The target was a glutaredoxin domain-containing protein from Triticum.

Target sequence: MVSSTNEVRRTVQERPVVVVGRPECCLAVVARHLLLRQGVNPAVLEVSYDADPATLVYALRSKDDNTKLVTDVAFPVVFVGGRLLGGLDRLITMHIAEELVPLLRQAGALWL

Starting nanobody, numbered sequentially along its chain: EVQLVESGGGLVQAGGSLRLSCVASGISIGSLVLAWYRQPPGNERDWVATIFMDLEVYADSVKGRFTVSRDNAKNTLYLQMNSLEPEDTATYYCWDVLRKIWGQGTLVTVSS

Here is the predicted structure of the unmutated complex.
């Protein structure tokens, strides 16, 4: 079942960690497994197969972020603490740098 | 410069086994997030498996038949393929997830 942009927005505001991907997105499975290993069970949402990740990210941007358009994001797209973290490569890079767990704690994900 | 070189492909009968190798140069394989992809003739590349530290994730089509592993001393990623089927015929690629670097590929042909 695919989620609308409004459903994705609501989930990003409500859950500390959200992974968004297309149906059958195998790399979203990798992202979920990495997060589960840290003790975090993310919300995993599916969007239309033809959805564009940059368009989705732009539509979900926070008003107080006033962030420029991100054009090189690919599914899966990961949100932490209501803010865009990035794709799978960003999640992995932060994990390798030992920055992921502190970010997850800051977002309240590890005490839930 | 990071380079990935695959080897071990060949012709094998259905039900047989092959082990593919991907040798990394220019960086230690222990710091890499690596994936196997395959491209059947005339089709797009399909994800097969990802290895990331002690995490191994597989596509459903290969679970129980394929095993990914690595040997840090030899700087080599392996794909052990068992119970091969004609549908496994493809060029198999090693891919560095973070640097977005592909190997040259190694052809596997599974005959009935």
């Amino acid at each position: 079942m695919v989620s609308s942009t409004n459903e994705v927005r609501r989930t990003v505001q409500e859950r500390p960690v959200v992974v968004v991907g297309r149906p059958e997105c195998c790399l979203a499975v990798v992202a979920r497994h990495l997060l589960l290993r840290q003790g975090v069970n993310p919300a995993v949402l599916e969007v239309s197969y033809d959805a564009d990740p940059a368009t989705l990210v732009y539509a979900l941007r926070s008003k107080d972020d006033n962030t420029k358009l991100v054009t090189d994001v690919a599914f899966p797209v990961v949100f932490v603490g209501g803010r865009l973290l990035g794709g799978l490569d960003r999640l992995i890079t932060m994990h390798i740098a030992e920055e992921l767990v502190p970010l997850l704690r800051q977002a309240g994900a590890l005490w839930l | 410069e990071v380079q990935l070189v695959e080897s071990g492909g060949g012709l094998v009968q259905a039900g047989g086994s092959l082990r593919l190798s991907c040798v990394a140069s220019g960086i230690s394989i222990g710091s890499l997030v690596l994936a196997w992809y395959r491209q059947p003739p005339g089709n797009e590349r399909d994800w097969v498996a990802t290895i990331f530290m002690d995490l191994e994730v597989y596509a459903d089509s290969v679970k129980g038949r394929f095993t990914v592993s690595r040997d840090n001393a030899k700087n080599t990623l392996y794909l052990q393929m068992n119970s091969l089927e004609p549908e496994d015929t493809a060029t198999y690629y090693c891919w560095d997830v973070l640097r977005k670097i592909w190997g040259q590929g190694t052809l596997v042909t599974v005959s009935s």

Nothing was measured in the laboratory; all structures and effects on binding were predicted by a model.

The first step changed the binder's CDR2: F to L at position 52, D to R at position 54 and L to S at position 55. The starting design had no reliable placement on the target, so its contacts were unknown. The takeaway for these mutations was that predicted binding deteriorated. The variant could not be placed either, and the starting design remained the current lead.

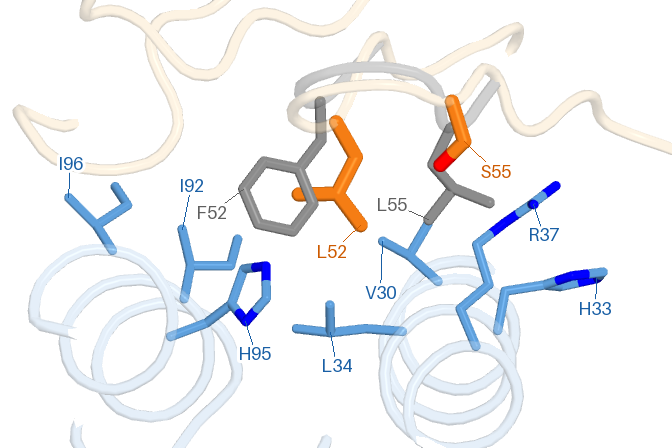
F to L at position 52 and L to S at position 55, with old side chains gray, new ones orange and target residues, including L34, R37 and I92, blue. Throughout, dashed lines are the polar contacts of just the one model drawn; a bond that most other predictions lack is treated as absent in the text.

The second step tried V to R at position 33, a CDR1 site with no known partner. Applied to the current lead, it was predicted to disfavor binding and was dropped. No dependable pose emerged, though a long, charged side chain may have been a poor substitute for a small nonpolar one.

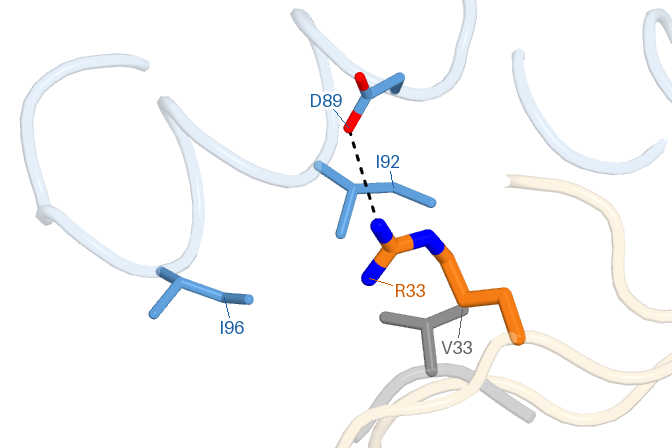
V to R at position 33, with target D89, I92 and I96.

Next came V to S at position 33, F to W at position 52 and V to W at position 57, all with unknown contacts. My read on the prediction was a probable loss in affinity, and the current lead stayed. Two tryptophans may have added too much bulk, but the pose was too uncertain to tell.

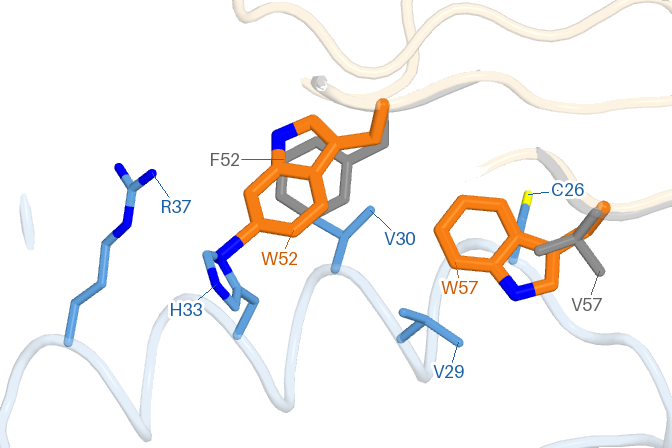
F to W at position 52 and V to W at position 57, with target V29, V30 and H33 and the old binder overlaid on the new pose.

The fourth step paired D to T at position 54 with K to Y at position 100 in CDR3, removing two charges whose partners were undetermined. According to the structural model, the pair decreased binding, so it was set aside. There were no trustworthy contacts to explain why.

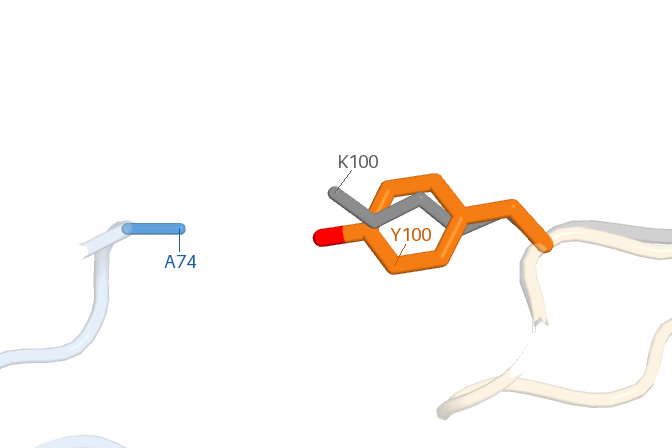
K to Y at position 100, with target A74 and the old binder overlaid on the new pose.

Still without known contacts, the fifth step combined D to Y at position 54, L to V at position 55 and L to A at position 98. These rendered the modelled binder less potent at binding the target and were discarded. Shortening two leucines and removing a charge left the placement unresolved and the cause unclear.

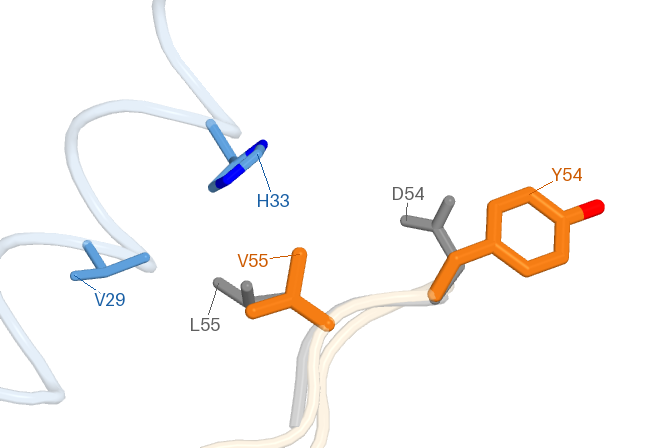
L to V at position 55 and D to Y at position 54, with target V29 and H33 and the old binder overlaid on the new pose.

The sixth step altered CDR2 residues of uncertain role: T to V at position 50, F to M at position 52 and V to A at position 57. With these in place, predicted binding stayed about level. The nonpolar replacements seemed tolerated together but did not settle the pose, and the current lead was unchanged.

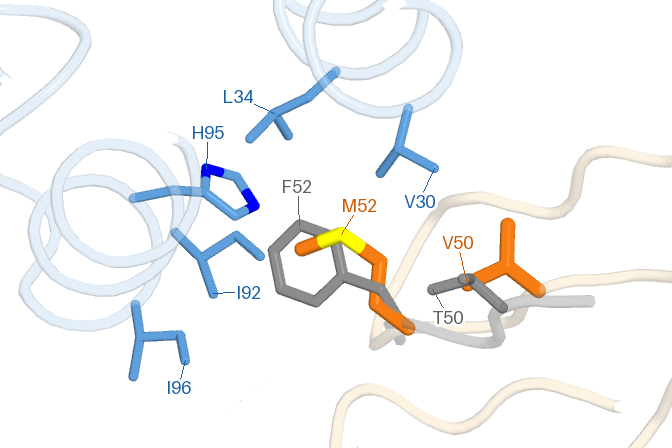
F to M at position 52 and T to V at position 50, with target V30, L34 and I92.

F to M at position 52 then returned with M to L at position 53 and L to N at position 98, again with no established contacts. The takeaway here was that computed binding deteriorated, and the set was dropped. Since M52 had appeared in a neutral combination, its companions were likelier causes, although no credible pose supported that inference.

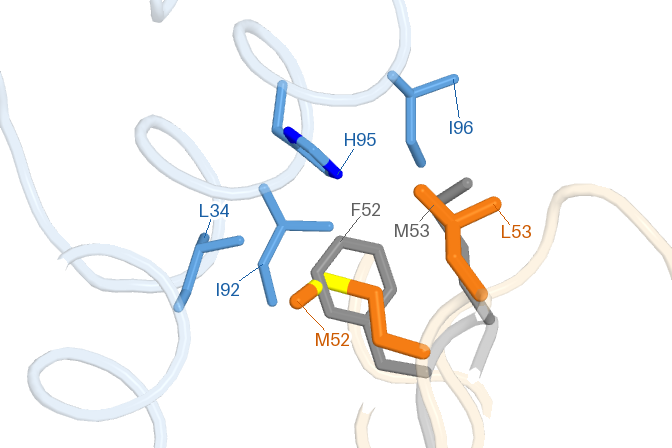
F to M at position 52 and M to L at position 53, with target L34, I92, H95 and I96.

The eighth step made S to I at position 31, enlarging a CDR1 residue with no known partner. Applied to the current lead, it was roughly binding-neutral in the model and was not kept. The binder's placement remained uncertain.

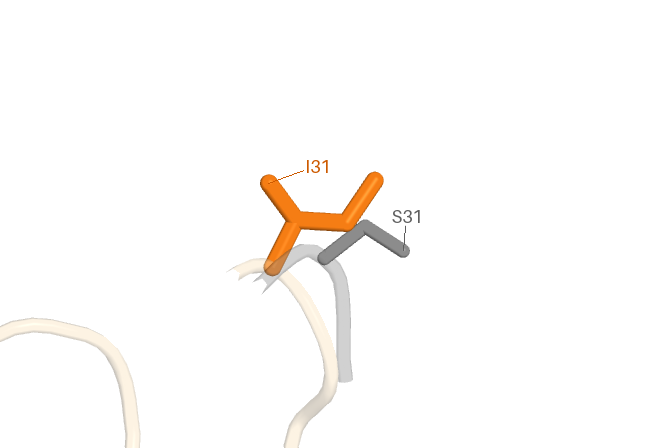
S to I at position 31, with no target residue near enough to draw.

The ninth step combined S to A at position 28, L to S at position 32 and F to I at position 52, whose contacts were likewise undefined. According to the structural model, the set increased binding, and this variant became the current lead. A reliable pose now appeared, with binder I52 against target I92, while binder A28 and S32 made no consistent contact. Isoleucine may have fitted that nonpolar surface better than an aromatic ring, or the CDR1 mutations may have reshaped their loop; the step did not separate them.

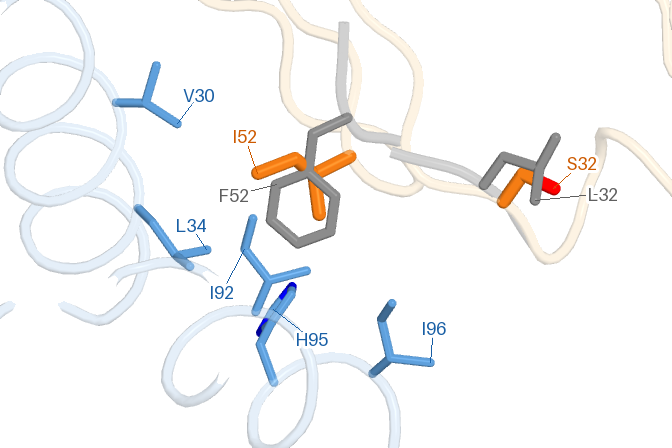
F to I at position 52 and L to S at position 32, with target V30, L34 and I92.

The tenth step made V to N at position 33, D to E at position 54 and L to G at position 55. In the current lead, V33 touched target I92, D54 formed a salt bridge with target R37, and L55 rested against target L34. The mutations rendered the binder far less potent in predicted binding and were rejected. The pose became uncertain again. Plausibly, polar asparagine and side-chain-free glycine gave up hydrophobic packing, while glutamate kept the charge but changed its reach.

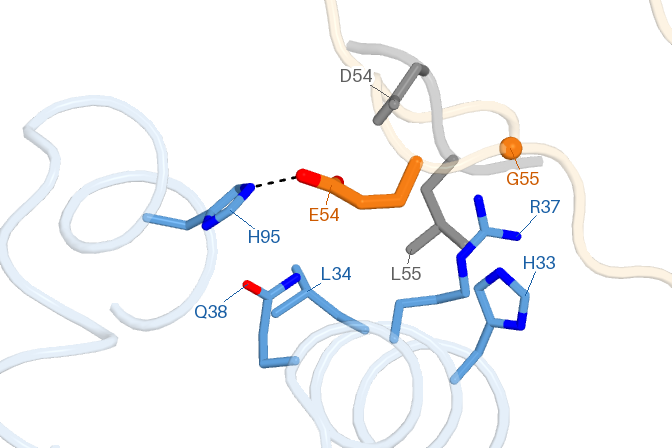
D to E at position 54 and L to G at position 55, with target H33, L34 and R37.

Then V to L at position 57 lengthened a side chain lying against target V30 and H33. With leucine in place, predicted binding fell, so valine stayed. The variant had no dependable pose, suggesting that this spot on the target helix had little room for a longer, differently branched residue.

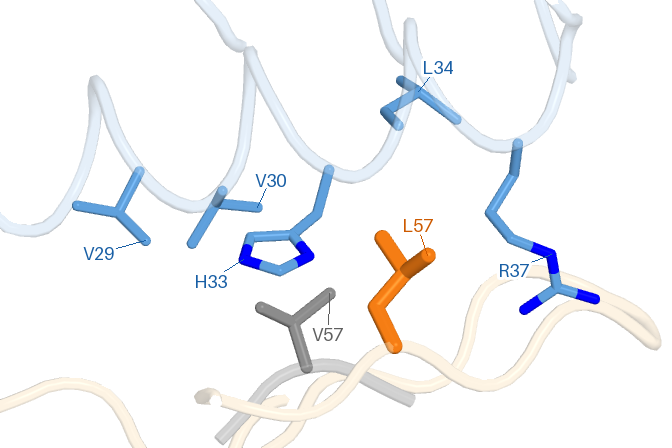
V to L at position 57, with target V29, V30 and H33.

The twelfth step paired I to T at position 52 with L to R at position 98. Both old residues contacted target I92, and L98 also met target D89. The takeaway for this pair was that modelled binding deteriorated sharply, leaving the current lead in place. The binder could no longer be positioned reliably. Arginine might have paired with target D89, but making two neighbors of target I92 polar probably cost more than any such attraction offered.

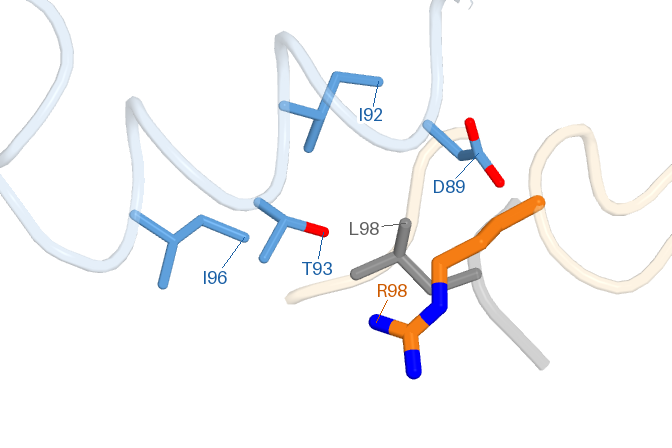
L to R at position 98, with target D89, I92, T93 and I96.

The next step revisited S to I at position 31, together with E to L at position 56. Neither old residue touched the target consistently. Applied to the current lead, the pair strongly favored predicted binding, and both mutations were carried forward. Neither new residue made a lasting contact, and binder W47 lost its contact with target V29, so the contacts did not explain the gain. I31 had been neutral alone, but in a different background, so L56 could not be given sole credit.

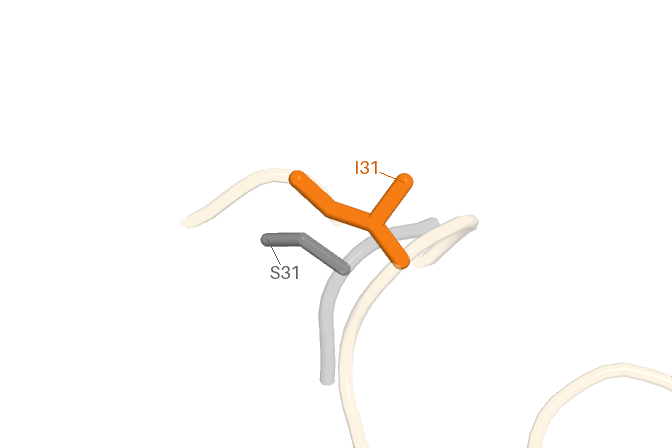
S to I at position 31, with no target residue within drawing distance.

The fourteenth step tried T to E at position 50 and V to F at position 57. Binder T50 sat against target V30, and binder V57 against target V29, V30 and H33. My read on the model was a probable large loss in affinity, and neither mutation was kept. No reliable pose survived. A charge beside a nonpolar valine could have been costly, and phenylalanine may have crowded the helix, as leucine seemed to.

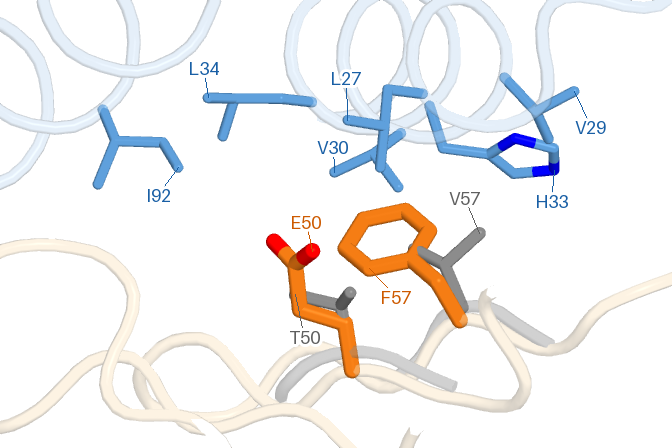
V to F at position 57 and T to E at position 50, with target V29, V30 and H33 and the variant overlaid on the earlier pose.

V to A at position 33 then trimmed a residue that touched target I92. According to the structural model, this increased binding, and it joined the current lead. Alanine still reached target I92, perhaps letting the surfaces settle together with less crowding. A preference for a small nonpolar residue also fitted the losses with arginine, serine and asparagine, although the latter two had come with other mutations.

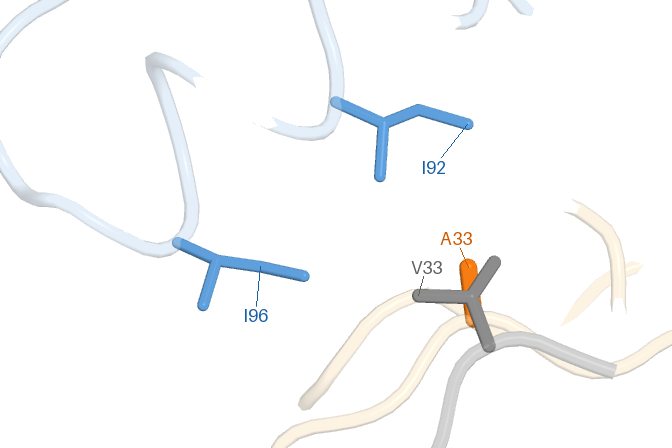
V to A at position 33, with target I92 and I96.

The sixteenth step combined I to M at position 31 with M to V at position 53. Binder I31 now grazed target I96, while binder M53 packed against it. The pair rendered the binder neither clearly more nor less potent in predicted binding and was not adopted. Both new residues only brushed target I96, while binder L55 gained a contact with target H33.

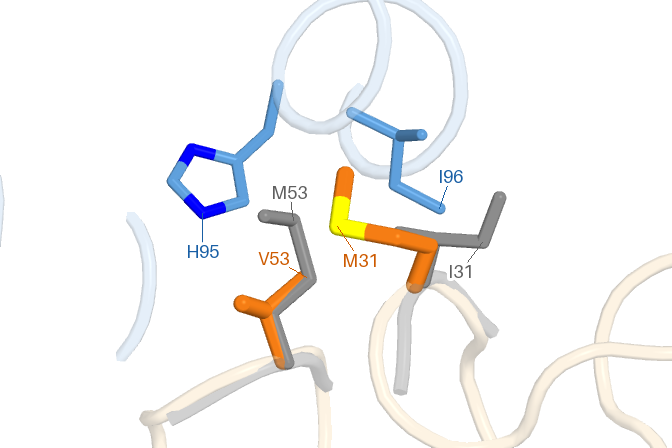
M to V at position 53 and I to M at position 31, with target H95 and I96.

M to V at position 53 was then tried alone, shortening the side chain that lay against target I96. With valine in place, computed binding stayed about level, and methionine was retained. Valine only skimmed target I96, which suggested that close packing there contributed little.

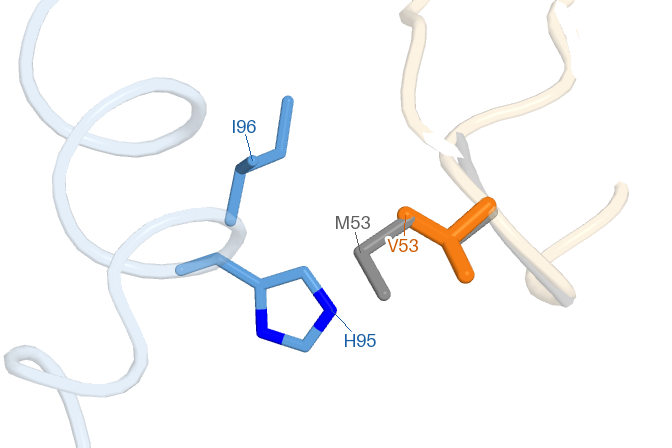
M to V at position 53, with target H95 and I96.

The best design overall carried S to A at position 28, S to I at position 31, L to S at position 32, V to A at position 33, F to I at position 52 and E to L at position 56. It had a confidently modelled interface and was predicted to bind far better than the start.

Final sequence: EVQLVESGGGLVQAGGSLRLSCVASGIAIGISALAWYRQPPGNERDWVATIIMDLLVYADSVKGRFTVSRDNAKNTLYLQMNSLEPEDTATYYCWDVLRKIWGQGTLVTVSS

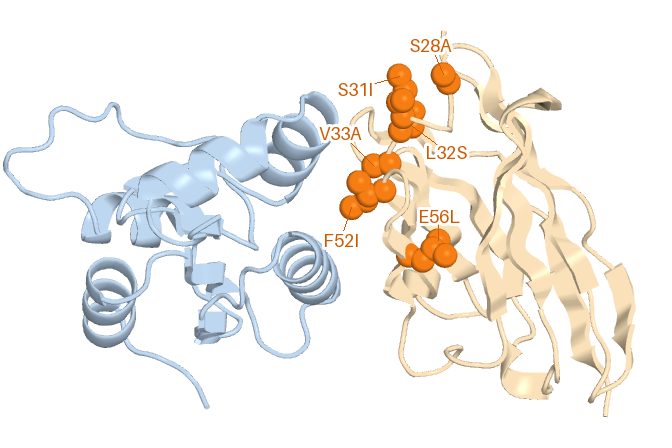
The whole final complex, with the target pale blue, the binder pale orange and side chains that differ from the start as orange spheres.

Overall, the predictions favored a binder that covered the target's helices with well-fitting, mostly nonpolar side chains. Binder A33, I52 and L98 gathered around target I92, with a small residue preferred at position 33. Framework W47 met target C26 and V30, binder T50 met target V30, binder L55 lay along target L34 and R37, and the compact binder V57 rested on target H33. Complementary charges completed the interface, with salt bridges from binder D54 to target R37 and from binder K100 to target D89. Position 53, beside target I96, accepted methionine or valine.

The predictions also favored keeping I31 and L56 together, for reasons the contacts left open. They argued against larger residues at position 57 and arginine at position 33. On the weaker evidence of combined mutations, they also disfavored polar residues around target I92, a charge at position 50, a shorter side chain at position 55 and replacing either salt-bridging residue.